Nanobody binding to RsfS

The nanobody covers a patch of the ribosomal silencing factor RsfS from Bacillota made up of beta strands, neighbouring loops and a helical stretch. The surface mixes acidic side chains with exposed aromatic and aliphatic ones. All structures and binding outcomes here are computed, not measured.

Target sequence: MWMSELLQVVVNAVDDKKANQILVLDMHEVNPWIDYFVVCDAQSLRQVHAIADNAVEQAEKAGFYVDHVEGGEESDWLLVDCGSVVVHVFSADARQVYQLERLWADKIVKR

Starting nanobody: DVQLQASGGGSVQAGGSLRLSCVASQNISLFLYMGWYRQVPGSQRERVALILLVPALYAGSVEGRFTISRDNAKNSIYLQMNNLKPEDSAVYYCRARSRNGYWGQGTQVTVSS

Modelled complex:
Amino acid sequence: MWMSELLQVVVNAVDDKKANQILVLDMHEVNPWIDYFVVCDAQSLRQVHAIADNAVEQAEKAGFYVDHVEGGEESDWLLVDCGSVVVHVFSADARQVYQLERLWADKIVKR
Amino acid sequence: DVQLQASGGGSVQAGGSLRLSCVASQNISLFLYMGWYRQVPGSQRERVALILLVPALYAGSVEGRFTISRDNAKNSIYLQMNNLKPEDSAVYYCRARSRNGYWGQGTQVTVSS
Repeated sequence: MWMSELLQVVVNAVDDKKANQILVLDMHEVNPWIDYFVVCDAQSLRQVHAIADNAVEQAEKAGFYVDHVEGGEESDWLLVDCGSVVVHVFSADARQVYQLERLWADKIVKR
Repeated sequence: DVQLQASGGGSVQAGGSLRLSCVASQNISLFLYMGWYRQVPGSQRERVALILLVPALYAGSVEGRFTISRDNAKNSIYLQMNNLKPEDSAVYYCRARSRNGYWGQGTQVTVSS
């Protein structure tokens, strides 16, 4: 299945902040520079930012480099680039509009 | 390594338009993302627009006015900036994420009242 330490740290970080519908996409065959997307949502922009911030904090505490965070204060879609794992945190509404995981539905990691 | 060459900045009056270009030294079809960022002196660099494989993402302050686009044949991305405001004045930087993150040199945009 999975067992990258970075993936586990990130998934736990978003779950700790009560992210909804956490999905892991296996991106090894899609892009040579990324291993996984983690996709989740939350009900408020405040929670969206809290999830993203915790993903950054926990990845850095575990010794991983966070390359970049994409998205401003008003953004309903945040991207946290942790190198081989990229986290997408949506508002619930934005997730329904973009449906990012449908683009790669065949890459969803089954539990 | 990826080298990025940004261009198209300049001076324009409020309400005007500019188009920024960024040419990459490698095939951009394999990049995870590319984007435009801007910085005013004394502030952190902030994201303006990002293009993943799909879709595009914008800062709220520029949504509806700016459009990012990609031309894989020219290894380029563009930022069409319409209805420019003085608060859009900044140095604009292109960024690309391949194996690593890379930055281009900035291009100055100045919008006068």

Numbering runs sequentially along each chain and follows no antibody scheme. Each design is made from, and compared with, the best so far, called the template. Mutations are always in the binder.

1. The L52F, R99L variant is predicted to bind worse. In the template, CDR2 residue L52 rests against target W77 and L79, and CDR3 residue R99 lies on target W33. The variant cannot be placed reliably on the target, so contacts cannot show which mutation is responsible.

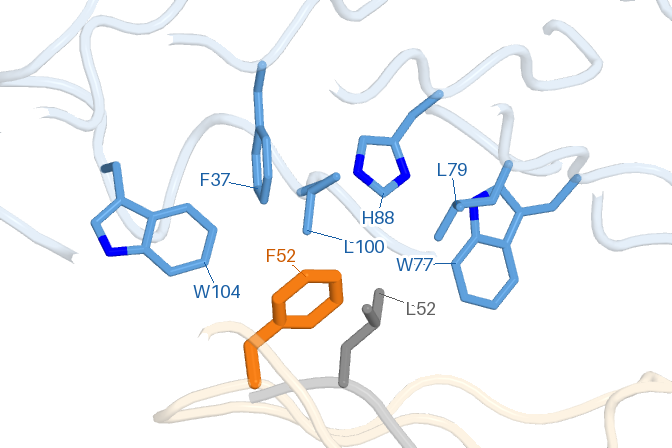
L52F beside target W77, L79 and F37, with the old side chain gray, the new one orange and target residues blue. Each close-up shows one of several predicted models, with close polar atoms joined by dashes; only those that persist from model to model count as bonds in the text.

2. Note on P55V: predicted binding goes up sharply. In CDR2, proline touches target W77 and Y98, whereas valine keeps only W77. Nearby, binder L53 gains target F37 and binder V54 loses its packing with target L103. Removing proline's backbone constraint may let the loop settle more favorably. P55V enters the template.

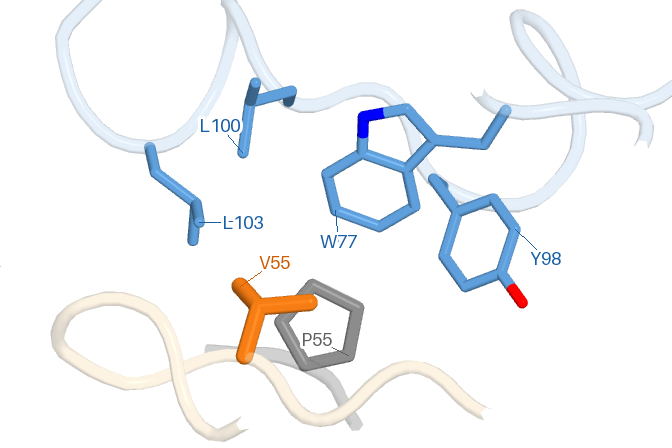
P55V with target W77, Y98, L100 and L103.

3. R97W with S98Y leaves the nanobody a much weaker binder in the model. Template R97 forms a salt bridge with target D81 and hydrogen bonds to the backbone of target W33 and G83, while binder S98 sits against that W33. No dependable pose emerges for the variant. Tryptophan cannot reproduce arginine's charged network, a plausible cost, though the bulkier tyrosine may also contribute.

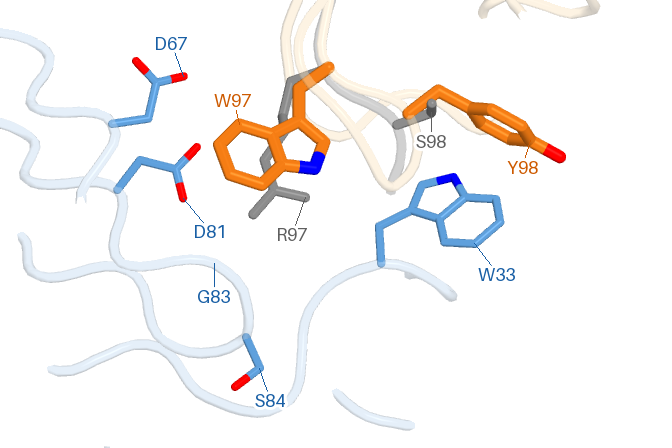
R97W and S98Y laid onto the earlier design's pose, near target W33, D81 and G83.

4. As a result of Y33L and L53V, predicted affinity decreases. In CDR1, Y33 hydrogen bonds to target D81; leucine has no hydroxyl and meets target I34 instead. Binder L53 reaches target N31, F37 and W104, but the shorter valine reaches only W104. New CDR1 packing against target W33 and W104 apparently fails to compensate.

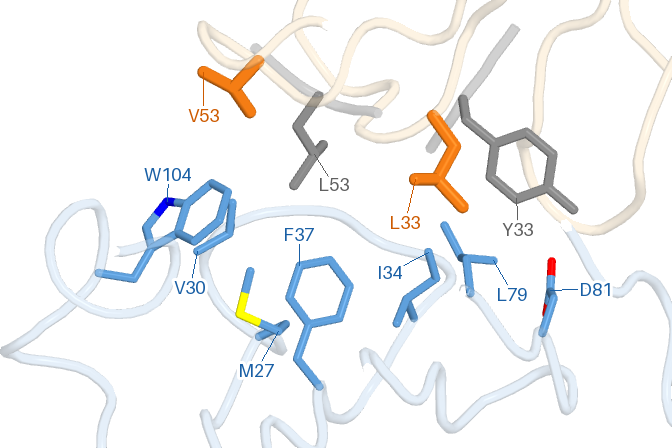
Y33L and L53V with target I34, F37, D81 and W104.

5. The Y33W, L50F variant binds the target worse in the model. The new tryptophan contacts target I34, L79, D81 and V86 but lacks tyrosine's hydrogen bond to D81. In CDR2, F50 presses on target L79, which leucine only grazed. The binder shifts, and its L53 loses target N31 and F37, suggesting that added bulk in one place unseats packing in another.

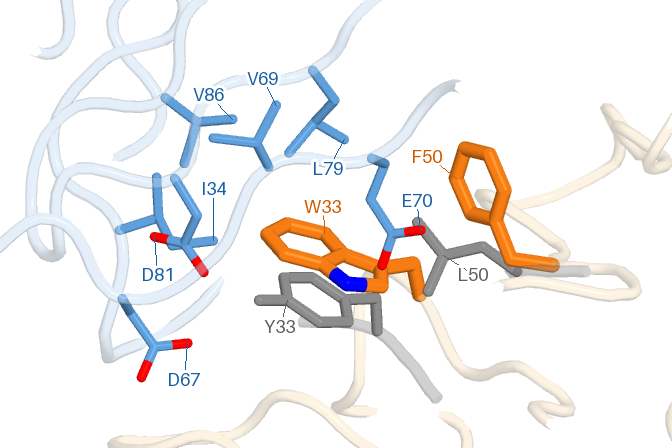
Y33W and L50F with target I34, L79, D81 and V86.

6. Note on L57P: predicted binding goes down. Both side chains at this CDR2 position touch target W77, but binder L53 again loses target N31 and F37. Proline may distort the loop enough to affect packing several residues away.

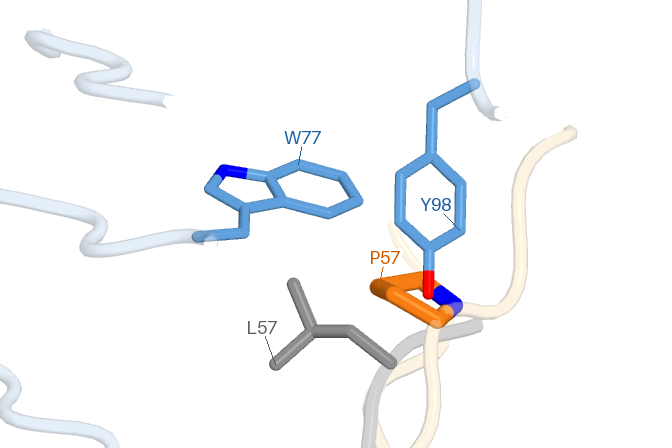
L57P with target W77 and Y98.

7. L32V with Y33R leaves a far weaker predicted binder. Template L32 nestles against target N31, I34 and F37, next to the hydrogen bond from binder Y33 to target D81. Arginine could in principle pair with that aspartate, but the variant has no trustworthy pose, so its contacts and the cause of the loss are unknown.

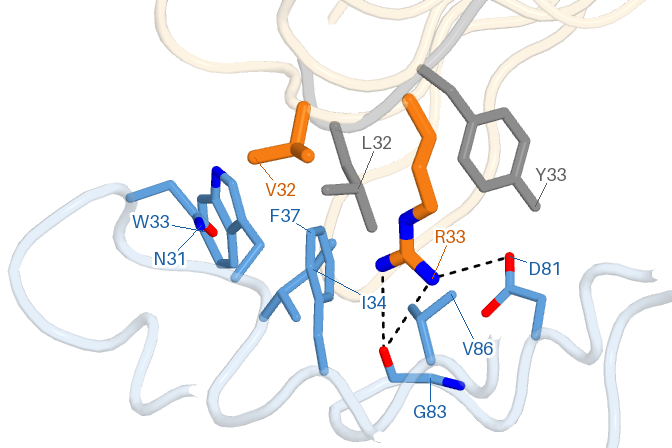
L32V and Y33R with target N31, I34, F37 and D81.

8. As a result of S98A, computed affinity decreases. Alanine lies on target W33 just as serine does. Elsewhere, binder L32 and L53 lose target N31 and binder R97 loses its packing with target G83, while CDR1 gains contacts with target W33 and L79. These scattered changes offer no clear explanation.

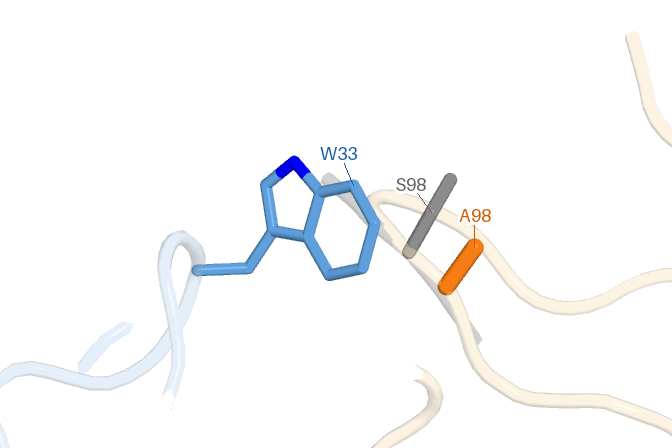
S98A against target W33.

9. The L53V, V54P variant is expected to bind far worse. Proline sits more fully against target L103 than V54 does, but V53 gives up target N31 and F37 and only brushes W104. Lost hydrophobic packing, a stiffer CDR2 or both could account for the drop.

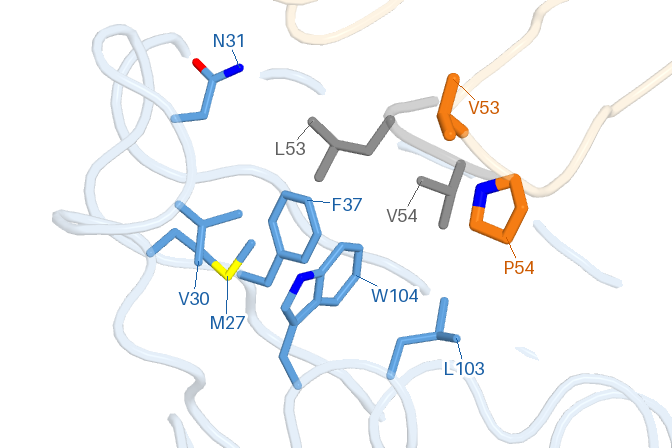
L53V and V54P with target N31, F37, L103 and W104.

10. Note on L32I with L53P: modelled binding falls steeply. Isoleucine keeps target I34 and F37 and trades N31 for W33. Proline keeps target W104 but reaches neither N31 nor F37. The result fits a need for leucine's reach at position 53, although the two mutations are not separated.

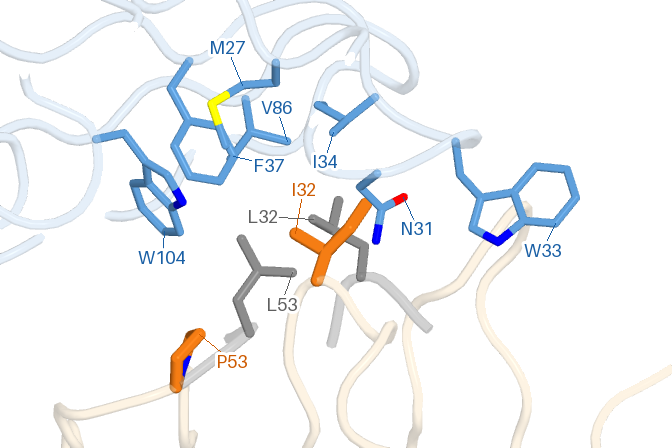
L32I and L53P with target N31, W33, I34, F37 and W104.

11. L30D with V54E leaves the nanobody a stronger predicted binder. In CDR1, L30 makes only backbone hydrogen bonds, to target N31 and W33. Aspartate keeps these, packs against target P32 and W33, and adds a hydrogen bond to W33, whose indole NH is a natural partner for a carboxylate. Binder V54 hardly reaches target L103, and E54 has no lasting contact. The contacts point toward D30, but neither mutation is tested alone. Both join the template.

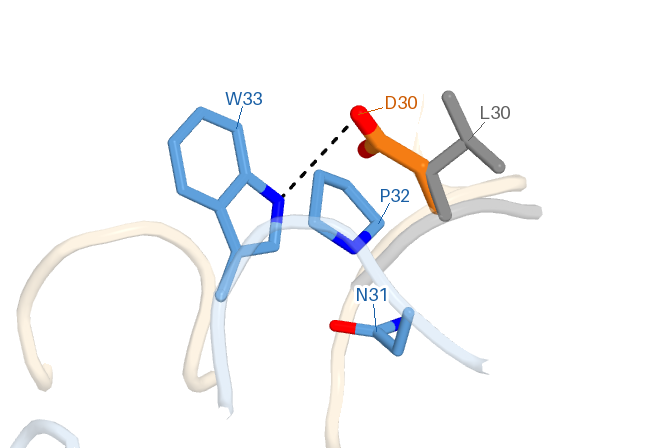
L30D with target N31, P32 and W33.

12. As a result of L57F and S98A, predicted affinity increases. F57 touches target W77 and Y98, as leucine does, and A98 stays on target W33. Binder R95 gains a salt bridge to target D81. A phenyl ring may suit the two aromatic partners better, and S98A alone was unfavorable in design 8, but that was on a different template, so the credit remains uncertain. Both are carried forward.

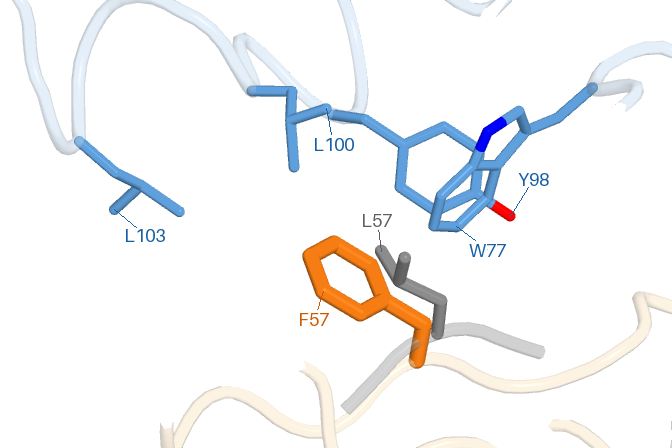
L57F with target W77, Y98, L100 and L103.

13. The L53V, F57L variant is predicted to bind much worse. L57 retains target W77 and Y98, while V53 keeps target V30 and W104 but loses N31 and F37. Polar links also disappear, from binder D30, R95 and G101 to target W33, D81 and D67 respectively. Smaller CDR2 side chains may loosen the seating of the whole interface.

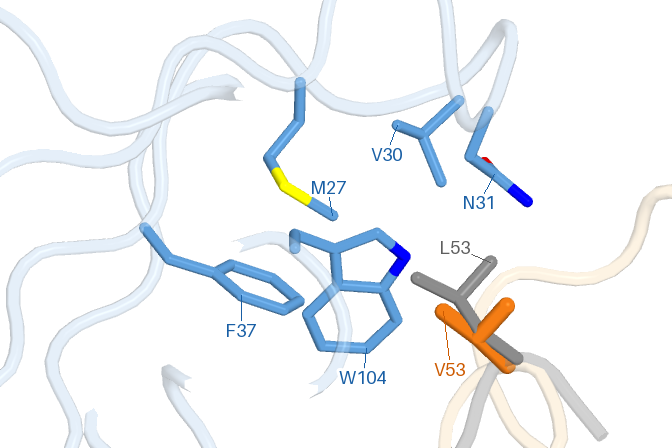
L53V with target V30, N31, F37 and W104.

14. Note on R95V with R97L: computed binding goes down heavily. In the template, R95 forms salt bridges with target D67 and D81, and R97 pairs with D81 while hydrogen bonding to the target backbone. The variant adopts a different pose, with V95 on target W33 and L97 on target V30. The CDR3 arginines probably orient the binder on the acidic strands.

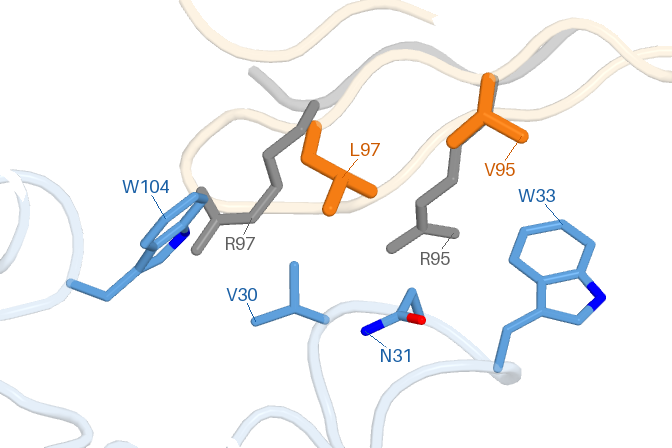
R95V and R97L near target V30, N31, W33 and W104, with the old binder laid onto the new pose.

15. L53W with A98I leaves a much weaker binder in the prediction. W53 touches the same target residues as leucine (V30, N31, F37 and W104), and I98 remains on target W33. However, binder D30 loses its hydrogen bonds to that W33, and binder L32 loses target N31. The larger side chains may crowd this target loop away from CDR1.

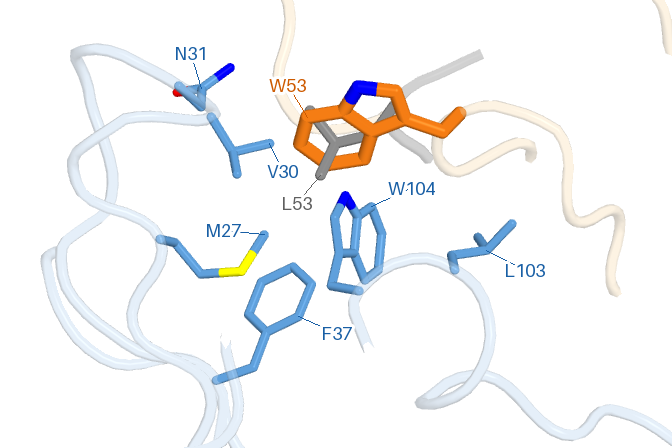
L53W with target V30, N31, F37 and W104.

16. As a result of R99T, predicted affinity decreases sharply. Threonine still touches target W33, but the hydrogen bond from binder D30 to W33 and the salt bridge from binder R95 to target D81 are lost. A long, cationic arginine may cover the indole ring and steady its surroundings in a way threonine cannot.

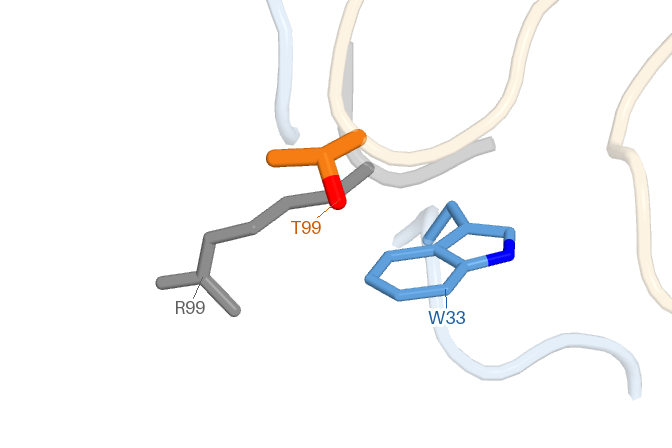
R99T against target W33.

17. The F57P variant is predicted to bind worse. Proline retains target W77 and Y98, yet binder L52 trades target F37 for W77, and binder L53 loses target V30. As in design 6, proline here seems to disturb packing further along CDR2.

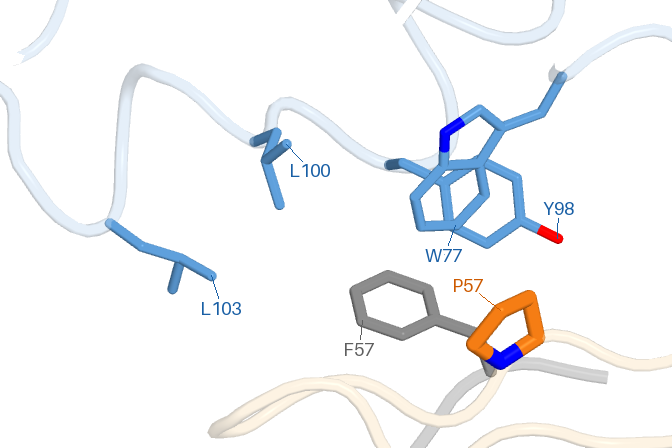
F57P with target W77, Y98, L100 and L103.

The best overall is design 12, which carries L30D, V54E, P55V, L57F and S98A. It is predicted to bind far better than the starting nanobody, and its interface is modelled with confidence.

Final sequence: DVQLQASGGGSVQAGGSLRLSCVASQNISDFLYMGWYRQVPGSQRERVALILLEVAFYAGSVEGRFTISRDNAKNSIYLQMNNLKPEDSAVYYCRARARNGYWGQGTQVTVSS

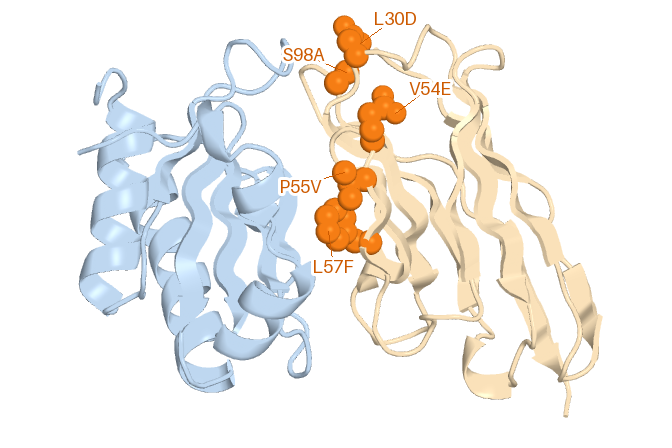
The final complex, with the target pale blue, the binder pale orange and side chains that differ from the start as orange spheres.

The predictions favor a binder that meets the acidic strands of RsfS with positive charge and hydrogen bond donors: R95 and R97 against target D67 and D81, and Y33 against target D81. Around target W33, they favor a long arginine at binder position 99, a small residue at 98, and a hydrogen bond acceptor such as D30, whose benefit is seen only alongside E54.

On the hydrophobic surface, the predictions favor binder leucines at 32 and 53 against target F37 and its neighbours, valine over proline at 55, and probably phenylalanine at 57 against target W77 and Y98. They disfavor proline at 57 and threonine at 99. Every design that resizes L53, replaces Y33, enlarges position 98 or removes a CDR3 arginine is also predicted to bind worse, though most of that evidence comes from paired mutations.